Client: Which surface of the target does this antibody Fv cover?

Consultant: A largely helical face of ribosomal protein uS15 from Leptospira borgpetersenii serovar Hardjo-bovis, where helices from both ends of the chain meet beside a positively charged loop.

Client: Here is the target: MIAAEQKKQIISNFARKAGDTGSTEVQIALIDARIKELNEHFKSHKKDFHSKTGLLRLVGKRKKLLDYLKRTELDRYKKLIETLGLRK

And the starting antibody: VH: EVQLVESGGGLVQPGGSLRLSCAASGFTLSSYFMNWVRQAPGKGLEWVGQIIKIYPDYTTHYAESVKGRFTISRDDSKNSLYLQMNSLKTEDTAVYYCARINLYRSETMYWGQGTTVTVSS VL: DIVMTQTPLSLSVTPGQPASISCKSSQSLLYSDGTNVLNWVLQKPGQSPQRLIYEASNRDSGVPDRFSGSGSGTDFTLKISRVEAEDVGVYYCMQMYLSLTFGQGTKLEIK

Structure prediction before any mutation:
Amino acid sequence: MIAAEQKKQIISNFARKAGDTGSTEVQIALIDARIKELNEHFKSHKKDFHSKTGLLRLVGKRKKLLDYLKRTELDRYKKLIETLGLRK
Amino acid sequence: EVQLVESGGGLVQPGGSLRLSCAASGFTLSSYFMNWVRQAPGKGLEWVGQIIKIYPDYTTHYAESVKGRFTISRDDSKNSLYLQMNSLKTEDTAVYYCARINLYRSETMYWGQGTTVTVSS
Amino acid sequence: DIVMTQTPLSLSVTPGQPASISCKSSQSLLYSDGTNVLNWVLQKPGQSPQRLIYEASNRDSGVPDRFSGSGSGTDFTLKISRVEAEDVGVYYCMQMYLSLTFGQGTKLEIK
Repeated sequence: MIAAEQKKQIISNFARKAGDTGSTEVQIALIDARIKELNEHFKSHKKDFHSKTGLLRLVGKRKKLLDYLKRTELDRYKKLIETLGLRK
Repeated sequence: EVQLVESGGGLVQPGGSLRLSCAASGFTLSSYFMNWVRQAPGKGLEWVGQIIKIYPDYTTHYAESVKGRFTISRDDSKNSLYLQMNSLKTEDTAVYYCARINLYRSETMYWGQGTTVTVSS
Repeated sequence: DIVMTQTPLSLSVTPGQPASISCKSSQSLLYSDGTNVLNWVLQKPGQSPQRLIYEASNRDSGVPDRFSGSGSGTDFTLKISRVEAEDVGVYYCMQMYLSLTFGQGTKLEIK
């Protein structure tokens, strides 16, 4: 679980307007941070197979949101995937 | 209070290397989008590149004019941003600013006072 | 890269008179939600740049109401209704639509 301060900072950095806590960019950024945190966990805890199902669900959720953003807001999608380092 | 202080500028020959530093205070540098912007003598502002925190890592982006020659990095323990400049050209002569500028939300911009780089034989 | 073109590059104005600066982008800066991602910044002599206008038309905190921004898509204008001595410096338009690029700058001087 990402720390509350890190979560607040992610929201602040990706919010397009003050108070924006639910935009597609913010949601994707929060899920992406959680995925990256879990990947770091697995580097030192390779035997934790029960947590793999949670990771796969988050990856699926991120993909669904990214597909939605790509379909509806292509240039925002391009900017976001470059920012998050998700190109290809 | 937010402050940015650049250092490491100087005179260097074409083909040489130089490393600029930017010390940040009043905020945690790794939590914000950070940029290098330069201004050649008597010319306008030119964006050089940016480094963006993507927990637990980061991404960098560069202007085409410097891509492959310049590298942005940071040291979180020193709350500092760096610009490594290699294969310097006379066209790289400028005042270099580090700047806190967010790509997504319109927030207050913060700039350092700049450090001067002169590339001349 | 999105190219930003400013006109004029230099402007000499009698105090109390209006000034107008144009900025054109090589592609639209308008997101589908109606937001133009265009800023105006001023670099006063010996100082670092400071923002005047964000999202094409919104004045930043503390910016006098004699400054106004307008335009949409590819064409933007900064207007100063009555130029004052403190307004001297170089004005830049700056886009954040996909990346960060600046116009060439417009130097404003007092006649």

Consultant: Every structure here is predicted, and every outcome comes from comparing computed interfaces, not from measurement. H: and L: mark the antibody's heavy and light chains, and unprefixed residues belong to the target. Numbering runs sequentially along each chain.

Client: Take H:p.Asn102Gly + H:p.Leu103Thr, in CDR-H3. H:Asn102 hydrogen-bonds to the Asn13 backbone, while H:Leu103 rests against Lys79 and bonds to it through its own backbone.

Consultant: This mutant is far inferior by the score, so the starting design remains the current lead. Its placement is too uncertain to assign contacts. Glycine may loosen the loop, but the two changes cannot be separated.

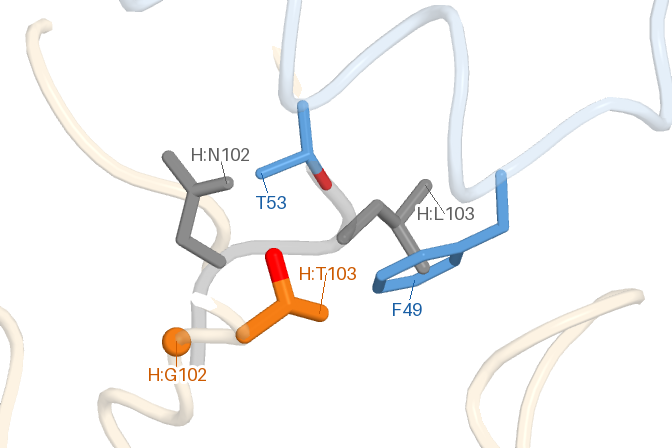
H:p.Asn102Gly + H:p.Leu103Thr near Phe49 and Thr53, with the old binder overlaid on the new pose, old side chains gray, new ones orange and target residues blue. The close-ups each come from a single predicted structure, whose polar contacts are dashed; the text follows the consensus of the predictions, so the two can differ.

Client: What about H:p.Phe33Ser + H:p.Arg105Leu? H:Phe33, in CDR-H1, lies against Asn13 and Phe14, and H:Arg105, in CDR-H3, skims Ser12, Ala15, Arg16 and Ala18.

Consultant: It is probably disfavored by the calculation. H:Ser33 finds no lasting contact, while H:Leu105 forms a backbone hydrogen bond with Ala15 and meets Lys17 and Ala18. H:Tyr104 loses its bonds to the Lys79 and Leu80 backbones, so removing the phenyl ring may unsettle the neighboring contacts.

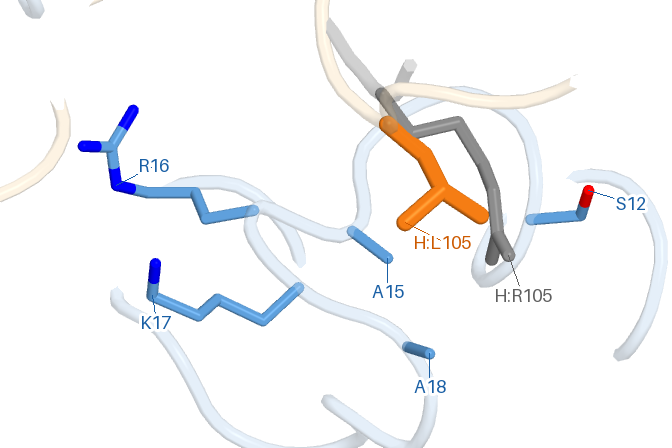
H:p.Arg105Leu beside Ser12 and the loop from Ala15 to Ala18.

Client: And H:p.Tyr104Phe + L:p.Tyr97Leu? H:Tyr104 nestles among Phe14, Lys79, Leu80 and Thr83, hydrogen-bonding to Thr83 and the Lys79 and Leu80 backbones. L:Tyr97, in CDR-L3, touches and hydrogen-bonds to Asp75.

Consultant: The pair is predicted to diminish binding. Both replacements keep their packing, and H:Phe104 also reaches Glu25, but the hydrogen bonds go with the hydroxyls. Either loss could be responsible.

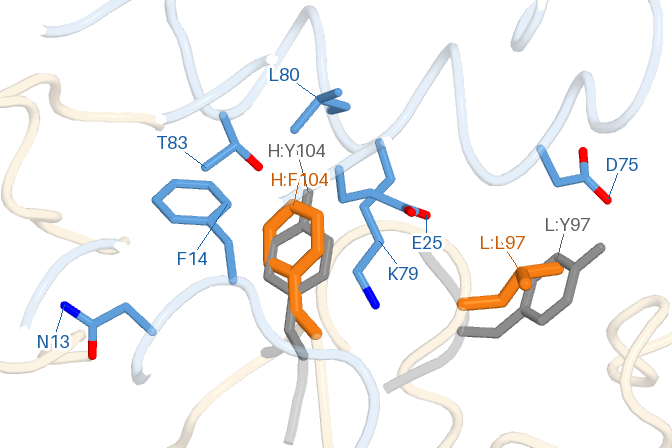
H:p.Tyr104Phe + L:p.Tyr97Leu with Phe14, Asp75, Lys79 and Thr83.

Client: In CDR-L1, L:Tyr31 leans on Arg76 and L:Asp33 forms a salt bridge with Arg16. How does L:p.Tyr31Asn + L:p.Asp33Tyr fare?

Consultant: The calculation disfavors it, and no reliable arrangement emerges. An aromatic face and a carboxylate are both good partners for arginine, so giving them up at these positions plausibly costs the loop its hold.

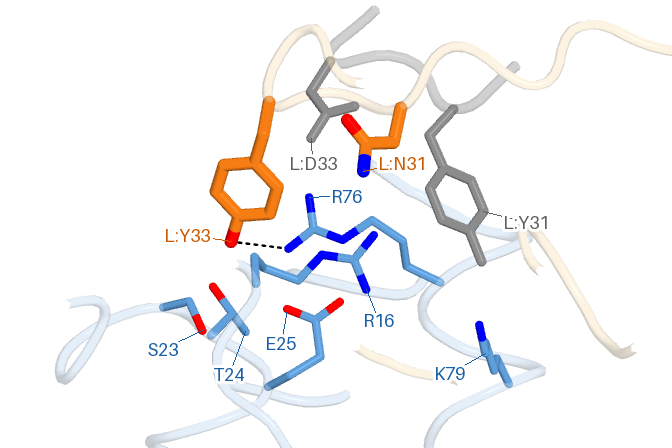
L:p.Tyr31Asn + L:p.Asp33Tyr with Arg16, Glu25, Arg76 and Lys79.

Client: L:p.Glu55Gln neutralizes a CDR-L2 residue that grazes Arg16 and Lys17. Does that matter?

Consultant: The score is essentially unchanged, and the change is not kept. L:Gln55 still brushes Arg16. Such a glancing charge seems to contribute little in this design.

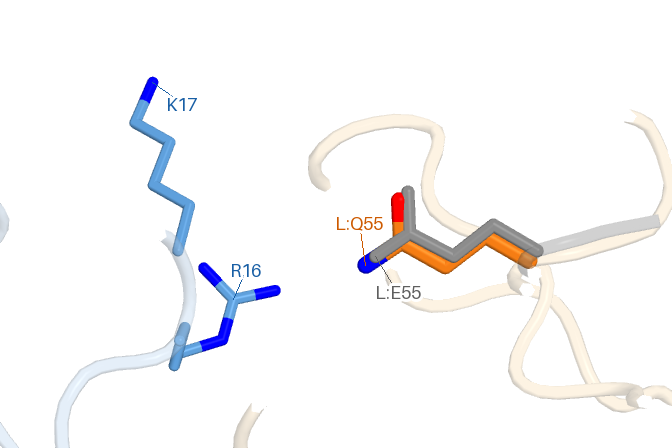
L:p.Glu55Gln beside Arg16 and Lys17.

Client: Consider H:p.Tyr104Phe + L:p.Thr35Ile. It removes the hydroxyl bonded to Lys79, Leu80 and Thr83, and a CDR-L1 threonine at the fringe of Arg16 and Lys17.

Consultant: It is about level with the current lead, which stays. H:Phe104 keeps the ring contacts, and L:Ile35 has no steady partner. The hydroxyl looks dispensable, which casts suspicion on L:p.Tyr97Leu in the earlier pair.

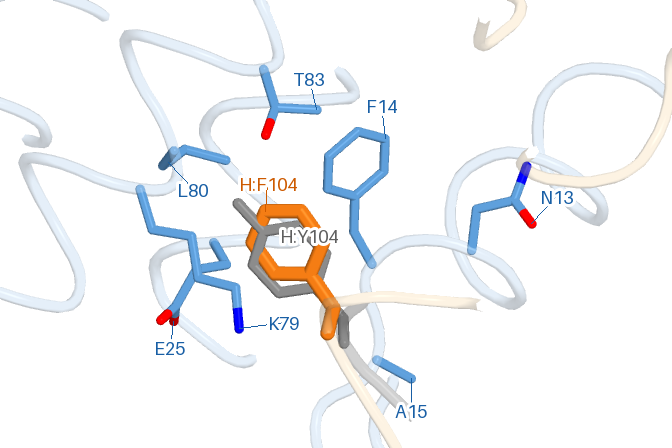
H:p.Tyr104Phe among Phe14, Lys79, Leu80 and Thr83.

Client: What of H:p.Ile54Val + H:p.Pro56Gln, in CDR-H2? H:Ile54 contacts Lys36, Thr83 and Leu84, and H:Pro56 sits against Lys36 and Glu40.

Consultant: This mutant is superior by the score and becomes the current lead. H:Val54 meets Phe14 and Leu84, and H:Gln56 only grazes Glu40. Meanwhile H:Tyr55 gains Ala33 and H:Asp57 gains Lys36. Replacing the rigid proline may let the loop settle differently, though neither change is isolated.

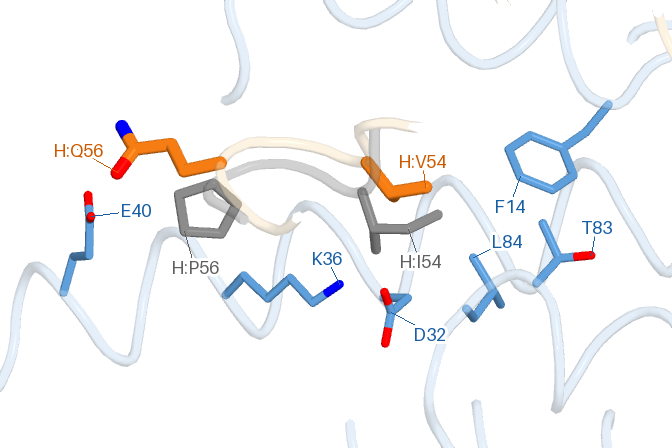
H:p.Ile54Val + H:p.Pro56Gln with Phe14, Lys36, Glu40 and Leu84.

Client: And H:p.Tyr104Phe + L:p.Ser99Arg? H:Tyr104 has its earlier contacts plus Glu25, while L:Ser99, in CDR-L3, has no regular partner.

Consultant: The calculation is indifferent, so neither is adopted. The ring again keeps its neighbors. L:Arg99 forms a salt bridge with Glu82 but also approaches Arg87, so attraction and repulsion may cancel.

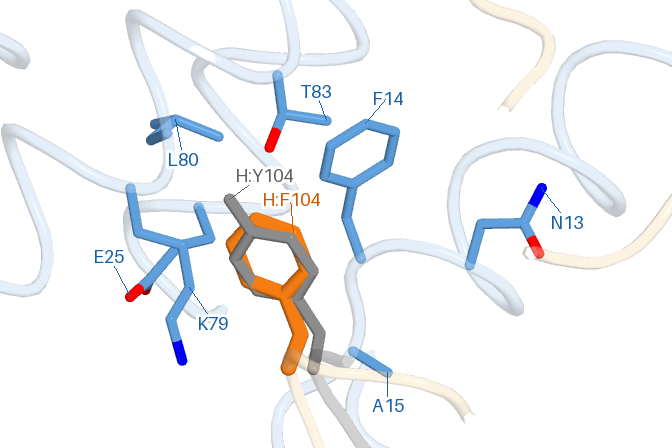
H:p.Tyr104Phe with Phe14, Glu25, Lys79, Leu80 and Thr83.

Client: How about H:p.Leu103Pro + L:p.Val37Tyr? H:Leu103 bonds to Lys79 through its backbone, and L:Val37, in CDR-L1, makes no consistent contact.

Consultant: Together they are predicted to boost binding, and both are carried forward. H:Pro103 keeps the backbone bond, L:Tyr37 just reaches Arg16 and Lys79, and L:Leu98 gains contact with Lys79. Proline may stiffen CDR-H3, or tyrosine may fill a gap, but these small shifts do not settle it.

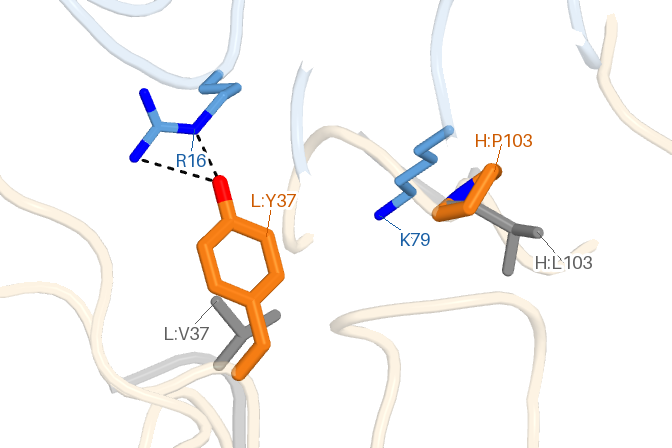
H:p.Leu103Pro + L:p.Val37Tyr near Arg16 and Lys79.

Client: L:p.Tyr97Gly removes the side chain that touches and hydrogen-bonds to Asp75. What follows?

Consultant: A mutant that is inferior by the score. L:Gly97 merely brushes Lys79, and L:Gln27 also loses its bond to Asp75. This single change shows that the tyrosine matters, probably by covering Asp75, though glycine's flexibility could contribute.

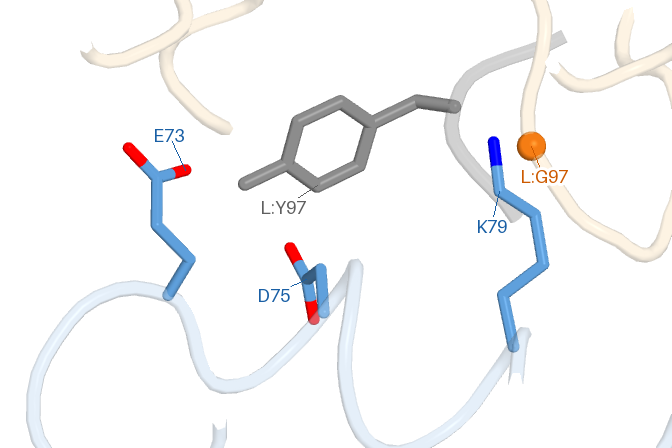
L:p.Tyr97Gly with Glu73, Asp75 and Lys79.

Client: And H:p.Tyr32Thr, where the CDR-H1 tyrosine only skims Asn13?

Consultant: Predicted binding hardly moves, and the current lead stands. Threonine skims Asn13 too, and H:Asp57 gains a salt bridge with Lys36 without evident benefit. This ring apparently does little at the interface.

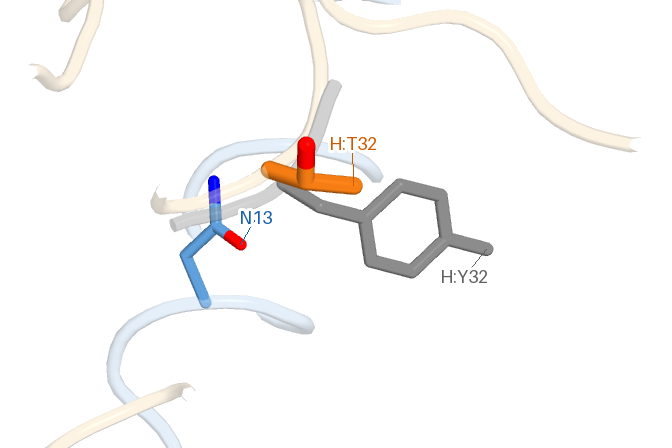
H:p.Tyr32Thr beside Asn13.

Client: L:p.Asp33Ser + L:p.Tyr97Leu alters the salt bridge partner of Arg16 and the hydrogen bond partner of Asp75. What is the result?

Consultant: It is disfavored by the calculation. L:Ser33 scarcely reaches Arg16, and L:Leu97 touches Asp75 without bonding. Both positions also figure in earlier inferior mutants, suggesting that this charged patch prefers the original polar partners, though each one's share is unknown.

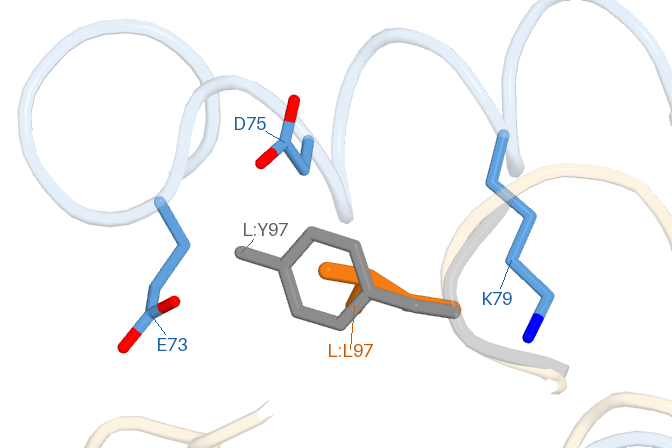
L:p.Tyr97Leu with Glu73, Asp75 and Lys79.

Client: What about H:p.Arg105Asn + L:p.Met96Lys? H:Arg105 now bonds to the Ser12 backbone and lies along Ala15 and Arg16. The backbone of L:Met96, in CDR-L3, bonds to Lys79.

Consultant: The calculation favors this mutant, making it the current lead. H:Asn105 bonds to the backbones of Ser12 and Ala15 and still touches Arg16, while L:Lys96 keeps the bond to Lys79. A neutral amide may suit this basic loop better than arginine does, but the light chain change could also contribute.

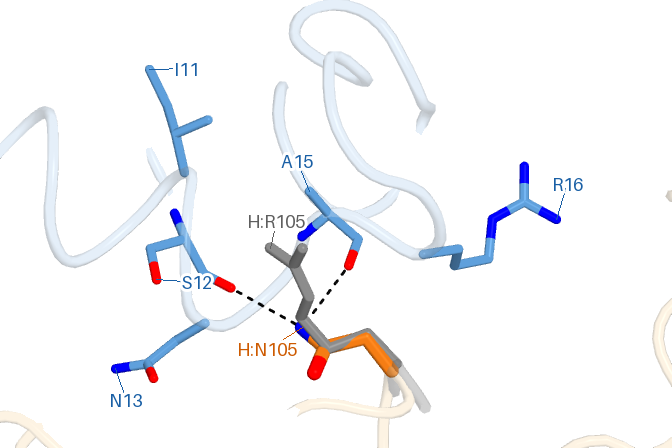
H:p.Arg105Asn with Ser12, Ala15 and Arg16.

Client: And H:p.Tyr32Gln + H:p.Ile52Ser? Both old residues lightly touch Asn13, and H:Ile52, in CDR-H2, also grazes Thr83.

Consultant: That is predicted to diminish binding. H:Gln32 stays near Asn13 and H:Ser52 near Thr83, so the direct contacts explain little. Elsewhere, H:Asp57 nears the like-charged Glu40 and L:Gln27 loses its bond to Asp75. Since H:Tyr32 tolerates threonine, I suspect that H:Ile52 helps support its loop.

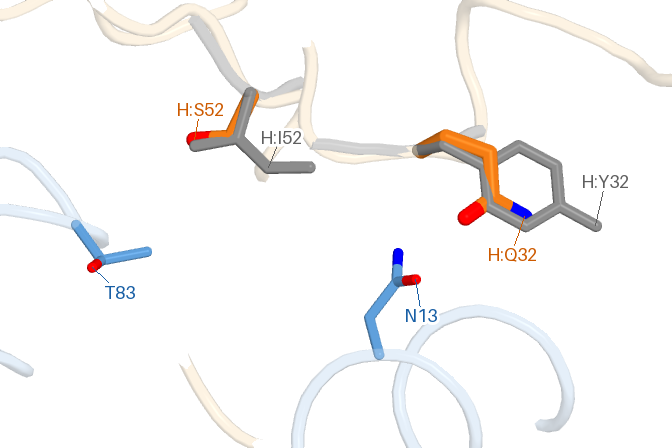
H:p.Tyr32Gln + H:p.Ile52Ser near Asn13 and Thr83.

Client: Consider H:p.Phe33Lys + H:p.Asn105Tyr. H:Phe33 covers Asn13, Phe14 and Thr83, and H:Asn105 bonds to Ser12 and Ala15 and touches Arg16.

Consultant: The calculation strongly disfavors it. H:Lys33 offers only a backbone bond to Asn13. H:Tyr105 pairs with the Ala15 backbone and lies against Lys17 and Ala18, while H:Asn102 and H:Tyr104 lose their bonds to Asn13 and Lys79, respectively. A charge beside Phe14, a bulky ring against the loop, or both may disturb the center of the interface.

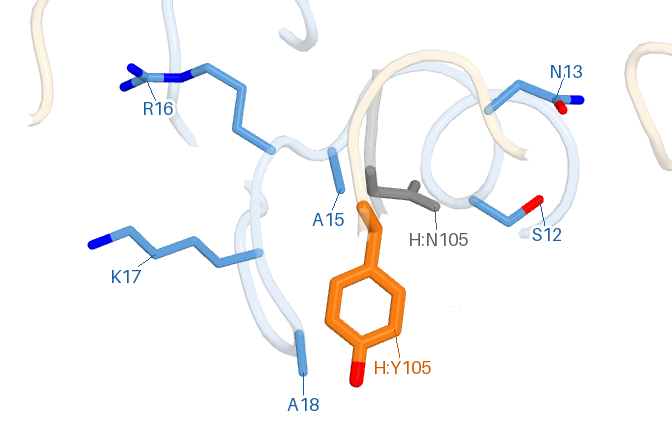
H:p.Asn105Tyr with Ser12, Ala15, Arg16, Lys17 and Ala18.

Client: How does H:p.Ser31Asn + L:p.Leu98Lys do? H:Ser31, in CDR-H1, touches Gln9 and bonds to Asn13 through its backbone. L:Leu98, in CDR-L3, rests on Asp75.

Consultant: It roughly ties with the current lead and is set aside. H:Asn31 adds a backbone bond to Gln9, whereas L:Lys98 hardly reaches Asp75. Opposite charges nearby do not guarantee a salt bridge.

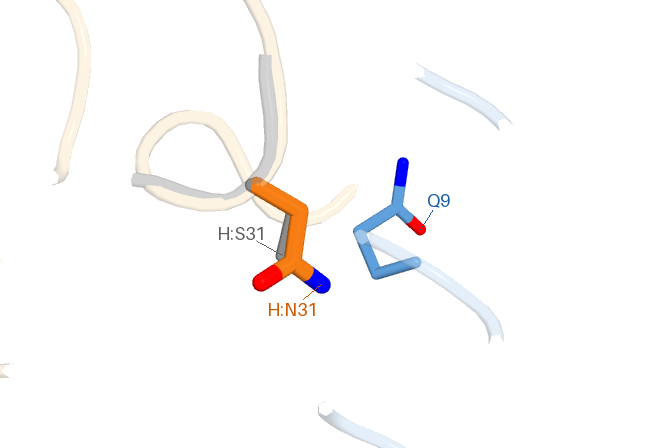
H:p.Ser31Asn beside Gln9.

Client: And H:p.Phe33His + L:p.Leu98Tyr, replacing the ring over Asn13, Phe14 and Thr83 and the leucine on Asp75?

Consultant: By the score, it is greatly inferior. H:His33 makes only faint contact with those neighbors. L:Tyr98 touches and bonds to Glu82, which the framework residue H:His61 no longer contacts. Every replacement of H:Phe33 accompanies a likely or large decline, suggesting a need for its nonpolar ring, although it is never changed alone.

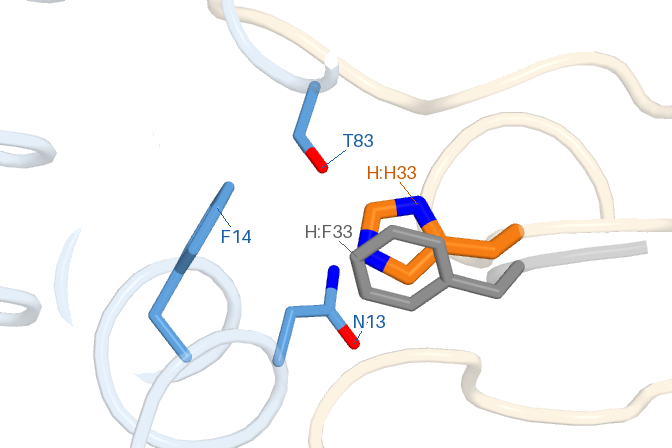
H:p.Phe33His with Asn13, Phe14 and Thr83.

Client: H:p.Val54Ile restores the starting residue where valine now touches only Leu84. What happens?

Consultant: It is predicted to boost binding and is kept. H:Ile54 reaches Phe14, Ala33, Lys36 and Leu84, so its extra carbon probably fills this largely nonpolar hollow better. That hints that H:p.Pro56Gln accounts for the earlier CDR-H2 gain, although the surrounding sequence now differs.

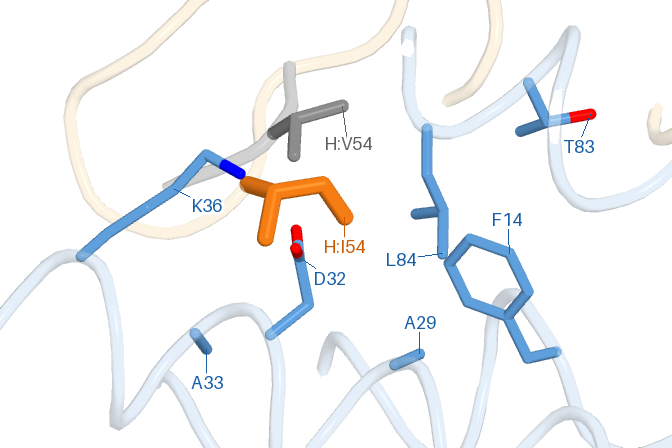
H:p.Val54Ile among Phe14, Ala33, Lys36 and Leu84.

Client: Which design is best overall?

Consultant: That last mutant, which is far superior to the start by the score and has a confidently predicted interface. It carries H:p.Pro56Gln + H:p.Leu103Pro + H:p.Arg105Asn + L:p.Val37Tyr + L:p.Met96Lys.

Its sequence is: VH: EVQLVESGGGLVQPGGSLRLSCAASGFTLSSYFMNWVRQAPGKGLEWVGQIIKIYQDYTTHYAESVKGRFTISRDDSKNSLYLQMNSLKTEDTAVYYCARINPYNSETMYWGQGTTVTVSS VL: DIVMTQTPLSLSVTPGQPASISCKSSQSLLYSDGTNYLNWVLQKPGQSPQRLIYEASNRDSGVPDRFSGSGSGTDFTLKISRVEAEDVGVYYCMQKYLSLTFGQGTKLEIK

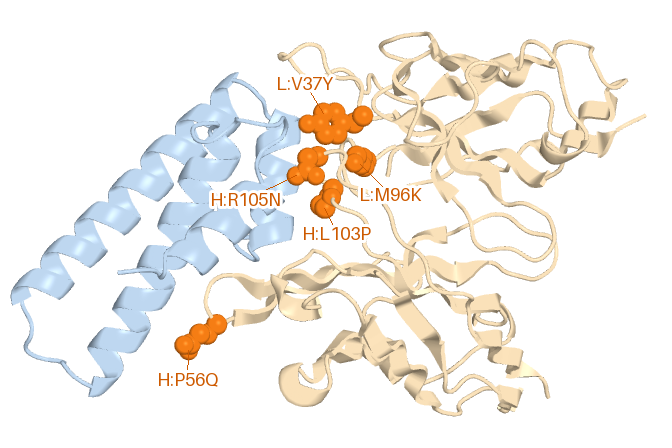
The final complex, with the target pale blue, the binder pale orange and side chains that differ from the start as orange spheres.

Client: So what does this target want from a binder?

Consultant: The predictions favor a nonpolar center over Phe14, Thr83 and Leu84, made of H:Phe33, H:Ile54 in preference to valine, and the ring of H:Tyr104, whose hydroxyl appears optional.

Around it, they favor polar partners: the amides H:Asn102 and H:Asn105 for the backbone from Ser12 to Ala15, L:Asp33 for Arg16, L:Tyr31 for Arg76, and L:Tyr97 for Asp75. That last tyrosine shows no hydrogen bond in the final model, so its shape may count too. H:Gln56, H:Pro103, L:Tyr37 and L:Lys96 belong to favored pairs, though, as at most of these positions, their separate effects are unknown.

The calculation argues against small, polar or charged replacements for H:Phe33 and against shrinking L:Tyr97. More tentatively, it warns against stripping the side chains of H:Asn102 or H:Ile52, or removing the acid facing Arg16.